Engineer: A methionine sits on a helix beside a strand of our target, a heme-degrading domain-containing protein from Paenibacillus, and an 85-residue minibinder is modelled over it.

The target sequence is: MKDDQMLLDSLLQEEEDLQFSQFTHNTAVLIGMKIVEKALKDNSPMVISIQKNGQQLFYSKLDGATMDNDLWIKRKNKVVEHFNHSSYYMNVLFKTTQTTIESYFLDRKDFGVEPGAFPIIVKDVGIIGTITVSGVPGEGEDHKIITAVLKEMLQ

The starting binder is: MRRRRRRRRLHEWYLDAERGLIVAEIRMYRDDDDPNAVDFTLSVYDANGRLLFRVDVRLDSEAAIEEVIRRIIDAVRRIARRRAA

A model of the two together, with the target as the first chain:
Amino acid sequence: MKDDQMLLDSLLQEEEDLQFSQFTHNTAVLIGMKIVEKALKDNSPMVISIQKNGQQLFYSKLDGATMDNDLWIKRKNKVVEHFNHSSYYMNVLFKTTQTTIESYFLDRKDFGVEPGAFPIIVKDVGIIGTITVSGVPGEGEDHKIITAVLKEMLQ
Amino acid sequence: MRRRRRRRRLHEWYLDAERGLIVAEIRMYRDDDDPNAVDFTLSVYDANGRLLFRVDVRLDSEAAIEEVIRRIIDAVRRIARRRAA
Repeated sequence: MKDDQMLLDSLLQEEEDLQFSQFTHNTAVLIGMKIVEKALKDNSPMVISIQKNGQQLFYSKLDGATMDNDLWIKRKNKVVEHFNHSSYYMNVLFKTTQTTIESYFLDRKDFGVEPGAFPIIVKDVGIIGTITVSGVPGEGEDHKIITAVLKEMLQ
Repeated sequence: MRRRRRRRRLHEWYLDAERGLIVAEIRMYRDDDDPNAVDFTLSVYDANGRLLFRVDVRLDSEAAIEEVIRRIIDAVRRIARRRAA
């Protein structure tokens, strides 16, 4: 499955490339507002939550977003926190290996293996939090709006 | 209004109302369990009173408040200019 493997490699490369030298409360606000700006330009409903060390630093819910989007934020975050990869990477990995969340003795009510949560990775420290979006229409678009902003800021 | 007013009420700012985008409310709260933390909410409406978006932000010091609010307001001004074009 060459196309799936290329996608997995690309998603891992994003995690290697999109790391921070430091991540502050101000960093979260900057990222969050850039995502809001993109969503408003595209008229996309969505919810965004940025968390560091278990604390929500930035949250926004745009018009048209739902309570179900809030539930998805939590479920996607649990995937990143448990597996230490983006929820997009884990989604593709589970599909290619025919793995389910239940095979890890985890409950799918708590773990939503779908794109849209990206780890905050600080060089020489590791993962300290998540940037998570729910509600952008289209496959993988919740993830792509996050990484587009990170590429603008870090590259 | 083409200029930002810093504070005409204890907890509110206005931003560029004549372009149809208004920051109607900034509320700041202290966390009793974490005295260094400041939470604030900023709401942005259009000229018809429709909520465009709201942000909830947590900061770890009072010293960062004015700078962070300024950064958010600058982003709101970009949104307002884009909508006016």

How do they meet?

Analyst: The binder's fourth strand pairs with the target strand, while its helix lies across target V29, M33, E37 and L40. All structures and binding effects here come from computational prediction, not from laboratory measurement.

Engineer: Each variant puts substitutions into the incumbent, the best binder so far. Binder L59 grazes target H25, and binder R78 forms a salt bridge with target E37. Would L59E+R78L be worth keeping?

Analyst: No, predicted binding declines sharply. The leucine rests on target E37 without pairing with its charge, and the glutamate only brushes target H25, N26 and V29. Losing the bridge or adding an unpartnered charge could be responsible.

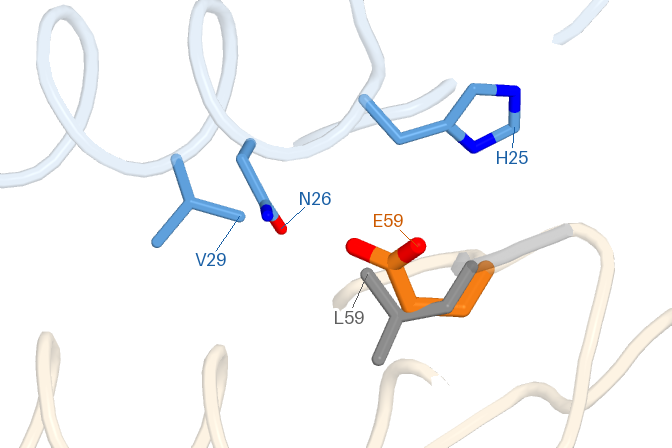
L59E is shown with the old side chain gray, the new one orange, and target H25, N26 and V29 blue. In every panel, a dashed line is a polar contact in that particular model; some don't hold up in repeat predictions, and the text doesn't count them.

Engineer: Binder E67 skims target N26, and binder V68 rests on target V29. Could E67D+V68I weaken the interaction?

Analyst: Yes, it is predicted to. Isoleucine still meets target V29, but aspartate has no stable contact. Shorter reach or extra bulk may be the cause.

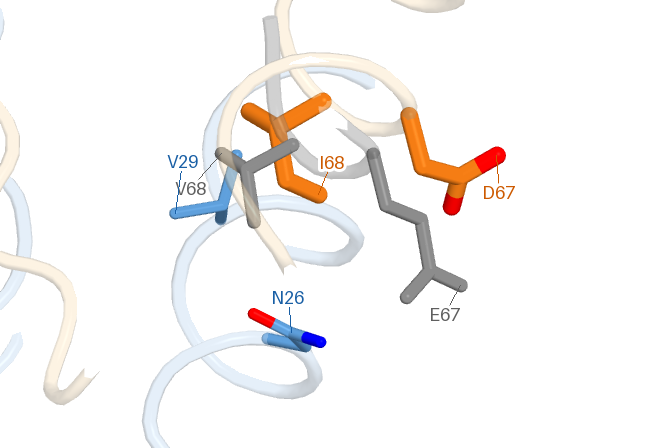
V68I and E67D are shown with target N26 and V29.

Engineer: Binder A75 sits against target M33, and binder L59 grazes target H25. With L59N+A75R as the only difference, would binding remain the same?

Analyst: No, it is expected to fall steeply, and the binder has no reliable placement. Arginine probably crowds a greasy spot that suits alanine, though the asparagine may contribute.

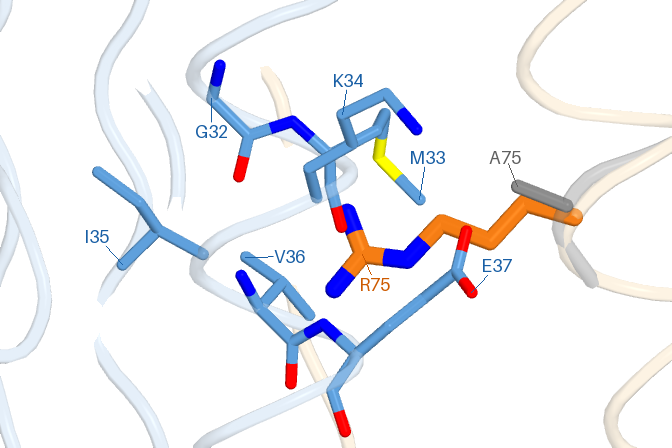
A75R is laid onto the earlier design's pose beside target G32 through E37.

Engineer: Binder L52 lightly touches target D63, and binder D60 leans on target H25. Does L52D+D60L cost us anything?

Analyst: Yes, much of the predicted binding is lost, and the docking becomes uncertain. The new aspartate might repel target D63, or the loop may need its original one.

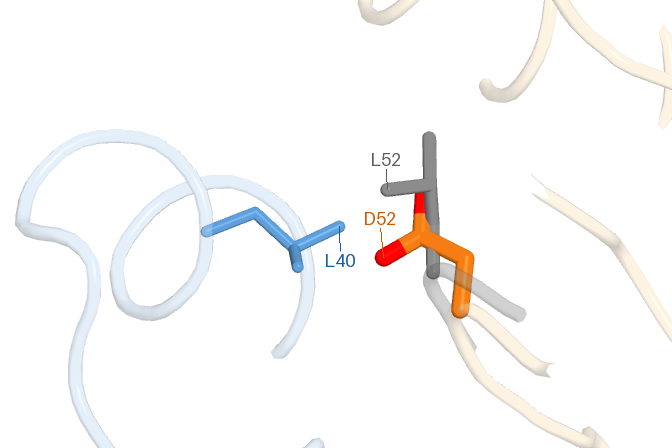
L52D is shown with target L40.

Engineer: Binder F53 nestles among target M33, V36, L40 and L62, and binder D56 pairs backbones with target Y59. Is F53L+D56L worth adopting?

Analyst: No, modelled binding declines. Binder L56 keeps the pairing and adds packing on target Y59, but binder L53 reaches only target V36 and L62. Leucine seems to underfill the ring's hydrophobic pocket.

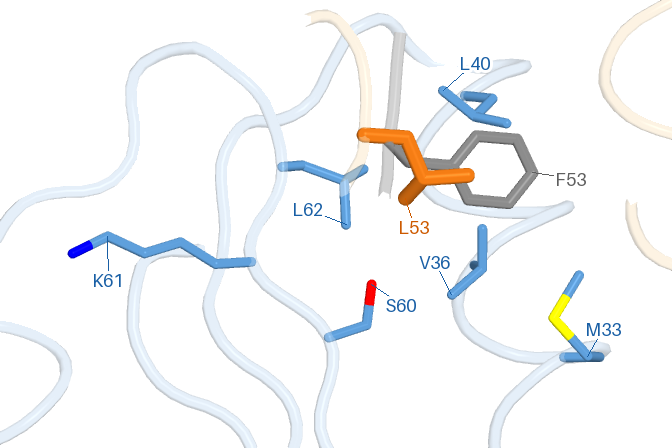
F53L is shown with target M33, V36, L40 and L62.

Engineer: Binder R54 has a backbone hydrogen bond to target S60, and binder V55 lies against target F58. Could R54D+V55T weaken binding?

Analyst: Unlikely; predicted binding strengthens, and this becomes the incumbent. Threonine keeps target F58 and hydrogen-bonds to target S60, while aspartate pairs backbones with target K61. Threonine offers valine's branched shape plus a hydroxyl, which plausibly suits this spot, but either substitution could supply the gain.

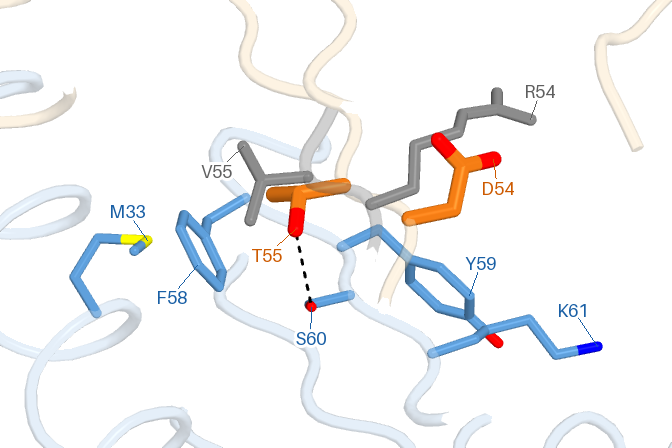
V55T and R54D are shown with target F58, S60 and K61.

Engineer: Now binder L42 touches target M33, and binder E67 hydrogen-bonds to target N26. Would binding stay the same with L42I+E67K?

Analyst: No, the prediction is a large decrease. Neither new side chain holds a contact, so the binder probably loses grip on the target helix at both spots.

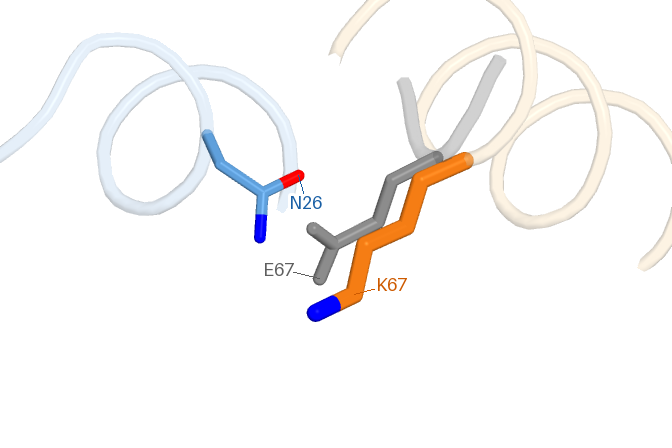
E67K is shown with target N26.

Engineer: Binder L42 meets target M33, while binder R50 now only brushes target D63. Is there a cost to L42F+R50K?

Analyst: No cost; computed binding holds, and the incumbent stays. Phenylalanine keeps target M33, suggesting room for a larger hydrophobic group. Lysine forms a salt bridge with target D63, with no evident net benefit.

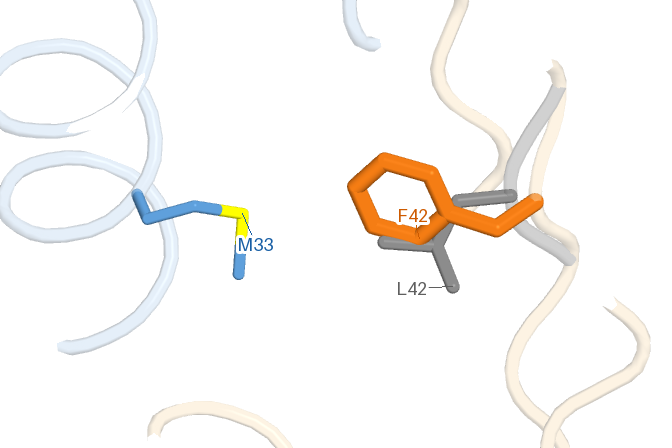
L42F is shown with target M33.

Engineer: Binder F53 fills its pocket, and binder R58 touches target Q55 and pairs backbones with target L57. Would F53L+R58L be worth keeping?

Analyst: No, predicted binding drops. Binder L58 preserves the pairing, but binder L53 loses target M33 and V36, which again points toward the missing ring.

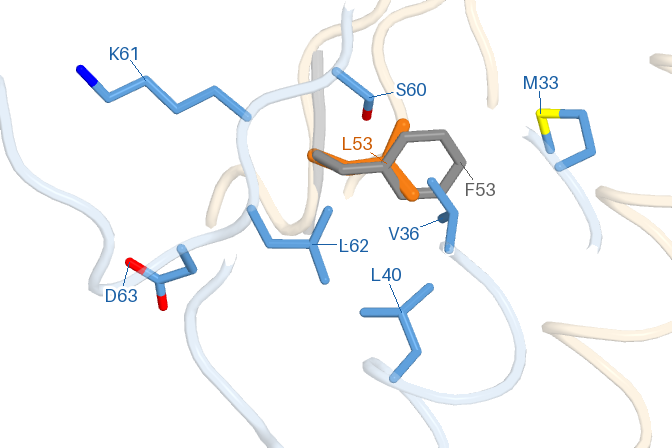
F53L is shown among target M33, V36, L40 and L62.

Engineer: Binder D54 pairs with target K61, and binder D60 rests on target H25. Could D54E+D60V weaken the interaction?

Analyst: Yes, severely in the prediction, which finds no dependable binding position. Both variants replacing binder D60 fare this way, hinting that aspartate supports the loop, though neither isolates it.

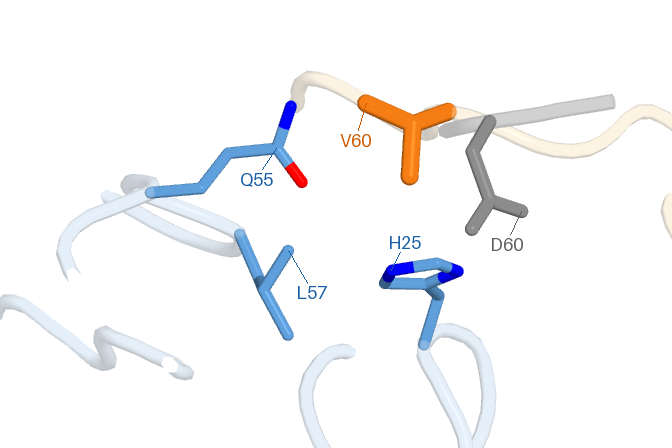
D60V is shown with target H25, Q55 and L57.

Engineer: Binder R3 has no lasting target contact, and binder L52 now pairs backbones with target D63. Would R3M+L52F leave binding unchanged?

Analyst: No, it is expected to decrease. The pairing survives and methionine makes no contact, yet binder E67 loses target N26 and binder R82 loses target K41. The local contacts don't explain why.

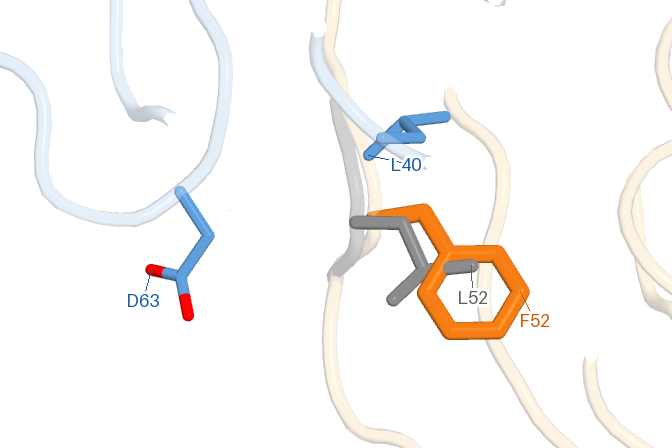
L52F is shown with target L40 and D63.

Engineer: Binder D54 pairs with target K61, and binder R71 touches and hydrogen-bonds to target N26. Does D54L+R71T cost us binding?

Analyst: No, it gains predicted binding and becomes the incumbent. Threonine keeps the hydrogen bond and settles against target V29 and L30. Leucine keeps the pairing and adds a backbone hydrogen bond to target S60. The compact threonine may let the helices fit more snugly, though the credit could be shared.

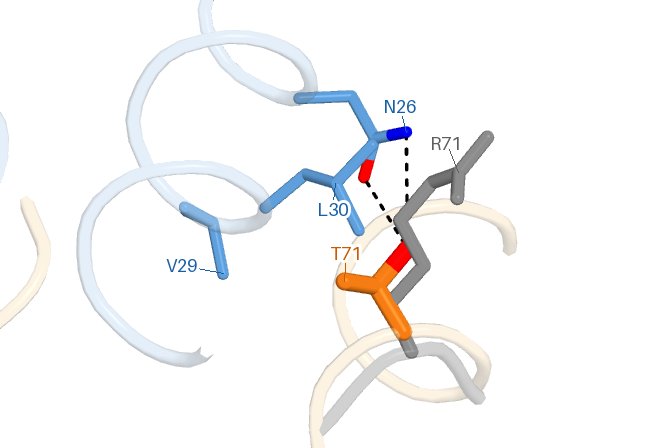
R71T is shown with target N26, V29 and L30.

Engineer: Binder A37 has no stable contact, while binder T71 engages target N26, V29 and L30. Is A37I+T71R worth adopting?

Analyst: No, modelled binding declines greatly. Arginine only leans on target N26, without the hydrogen bond or the hydrophobic contacts. Since isoleucine makes no contact, losing threonine is the likelier cause.

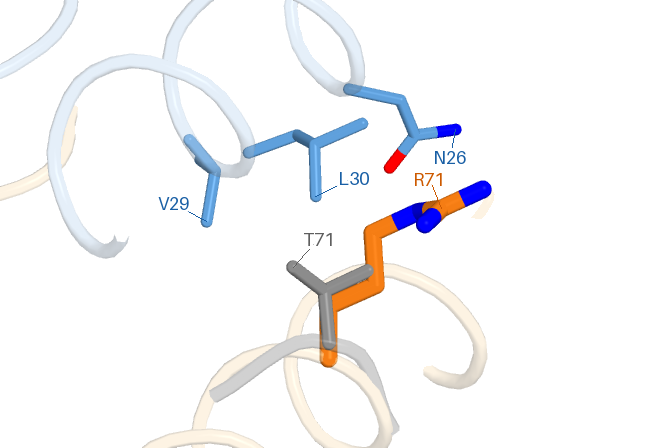
T71R is shown with target N26, V29 and L30.

Engineer: Binder R3 has no target partner, and binder D56 pairs with target Y59. Could R3H+D56N weaken binding?

Analyst: Unlikely; it is predicted to stay similar, so the incumbent remains. Histidine finds no partner either, and asparagine keeps the pairing, presumably because that bond uses only backbone atoms.

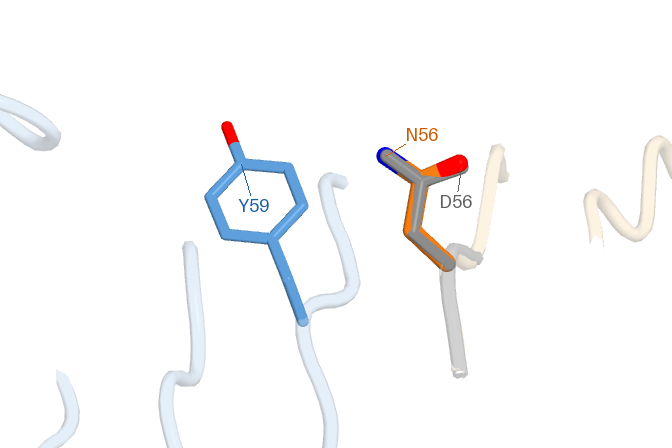
D56N is shown with target Y59.

Engineer: Binder F53 still occupies its pocket, and binder R58 still meets target Q55 and L57. On this incumbent, would F53L+R58L leave binding the same?

Analyst: No, computed binding decreases. Binder L58 keeps those contacts, but binder L53 loses target M33 and V36, and binder L54 loses its bond to target S60. The pocket apparently still needs the ring.

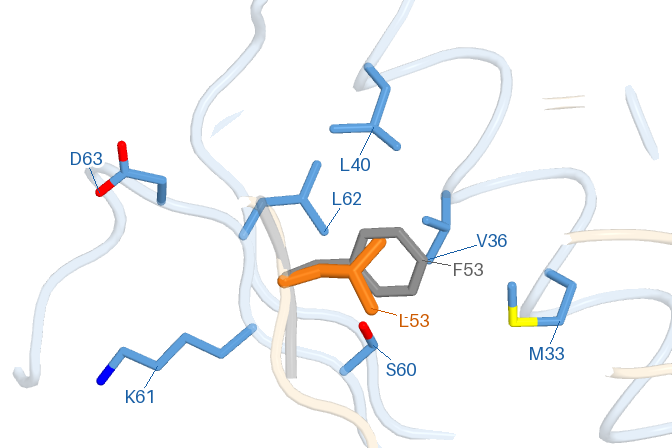
F53L is shown with target M33, V36, L40, S60 and L62.

Engineer: Binder F53 sits in its pocket, and binder V57 lies against target V29 and F58. Does F53Y+V57L cost anything?

Analyst: Yes, predicted binding suffers heavily, and no trustworthy pose emerges. Tyrosine may bury a hydroxyl among greasy side chains, or leucine may crowd the valine's space.

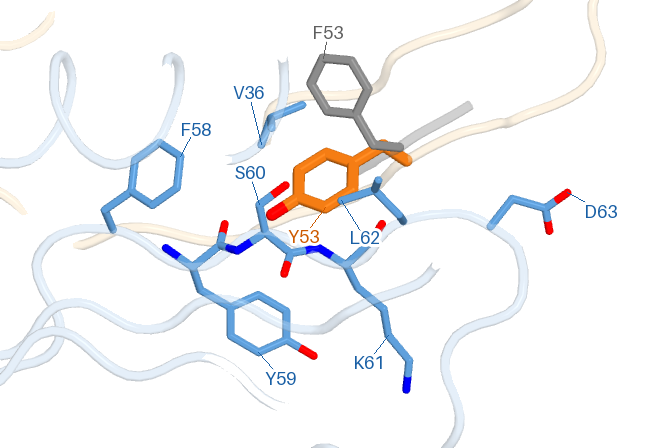
F53Y is laid onto the earlier design's pose beside target V36, F58, S60 and L62.

Engineer: Binder D56 and R58 pair backbones with target Y59 and L57, respectively. Is D56N+R58L worth keeping?

Analyst: Not especially; predicted binding barely changes, and the incumbent stays. The pairings survive, probably because they depend little on these side chains. R58L looks tolerated, which implicates F53L where those two appear together.

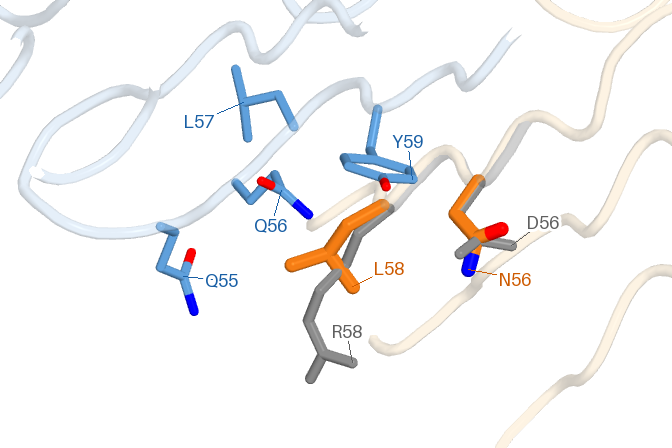
R58L and D56N are shown with target Q55, Q56, L57 and Y59.

Engineer: Binder L42 and F53 both touch target M33, and the ring also meets target V36, L40 and L62. Could L42Q+F53L weaken the interaction?

Analyst: Yes, the predicted weakening is large. Glutamine only grazes target M33, and leucine keeps just target L40 and L62. Uncovering the methionine at both positions may explain the size of the loss.

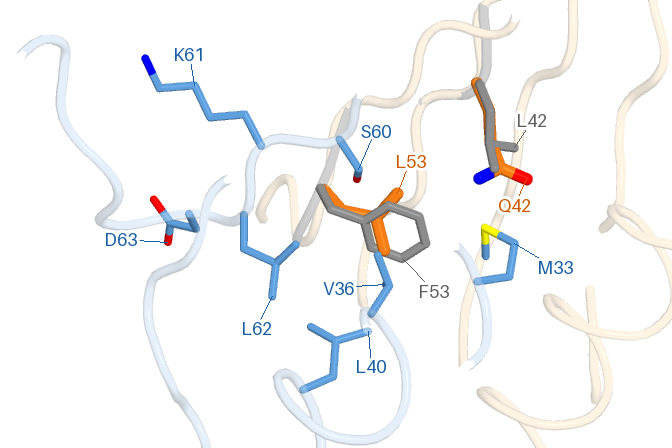
F53L and L42Q are shown with target M33, V36, L40 and L62.

Engineer: Binder R58 meets target Q55 and L57, and binder I79 rests on target E37 and L40. Would binding remain the same with R58L+I79T?

Analyst: No, it is predicted to decrease. Leucine keeps its position's contacts, while threonine hardly reaches target E37 and L40. As R58L seems tolerated, the smaller, more polar threonine is the probable cause.

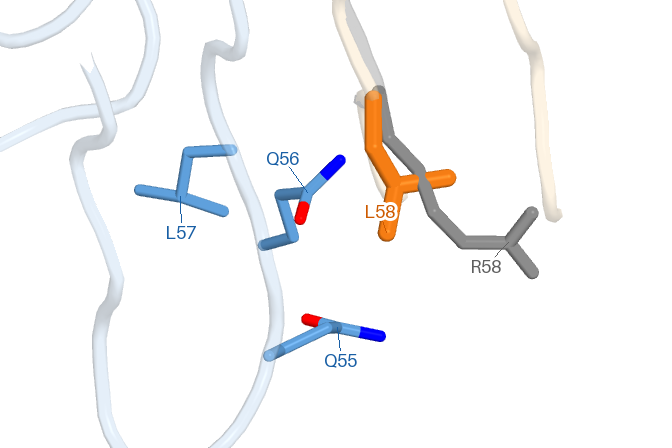
R58L is shown with target Q55, Q56 and L57.

Engineer: Which design is best overall?

Analyst: The incumbent carrying R54L+V55T+R71T relative to the start. It is predicted to bind far better than the starting binder, with a confidently modelled interface.

Its sequence is: MRRRRRRRRLHEWYLDAERGLIVAEIRMYRDDDDPNAVDFTLSVYDANGRLLFLTDVRLDSEAAIEEVIRTIIDAVRRIARRRAA

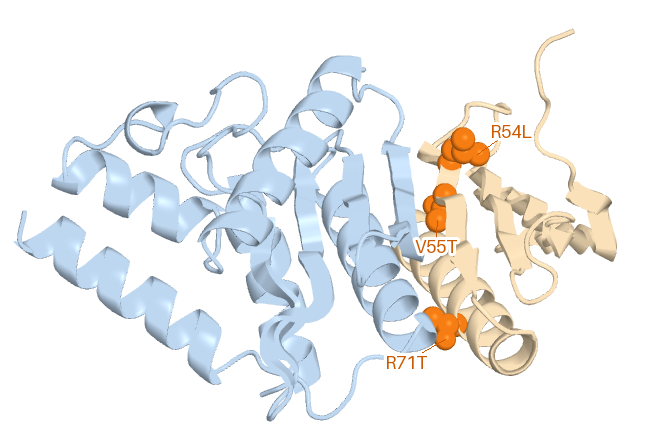
The final complex shows the target in pale blue and the binder in pale orange, with side chains that differ from the start as orange spheres.

Engineer: What does this target want from a binder?

Analyst: The predictions favor a strand whose positions 52, 54, 56 and 58 pair backbones with target D63, K61, Y59 and L57. Some side-chain variation is tolerated there, notably at 56 and 58. Between those positions, the predictions favor binder F53 in the hydrophobic pocket, binder T55 offering a hydroxyl to target S60, and compact binder V57 against target V29 and F58.

Facing the target helix, they favor binder T71, a small residue at 75, leucine or phenylalanine at 42, and hydrophobic I79, with binder D60, E67 and R78 as polar partners. Because substitutions come in pairs, individual preferences are inferences. The predictions argue against replacing binder F53, putting arginine at 71 or 75, making 60 hydrophobic, or making 42 or 79 polar.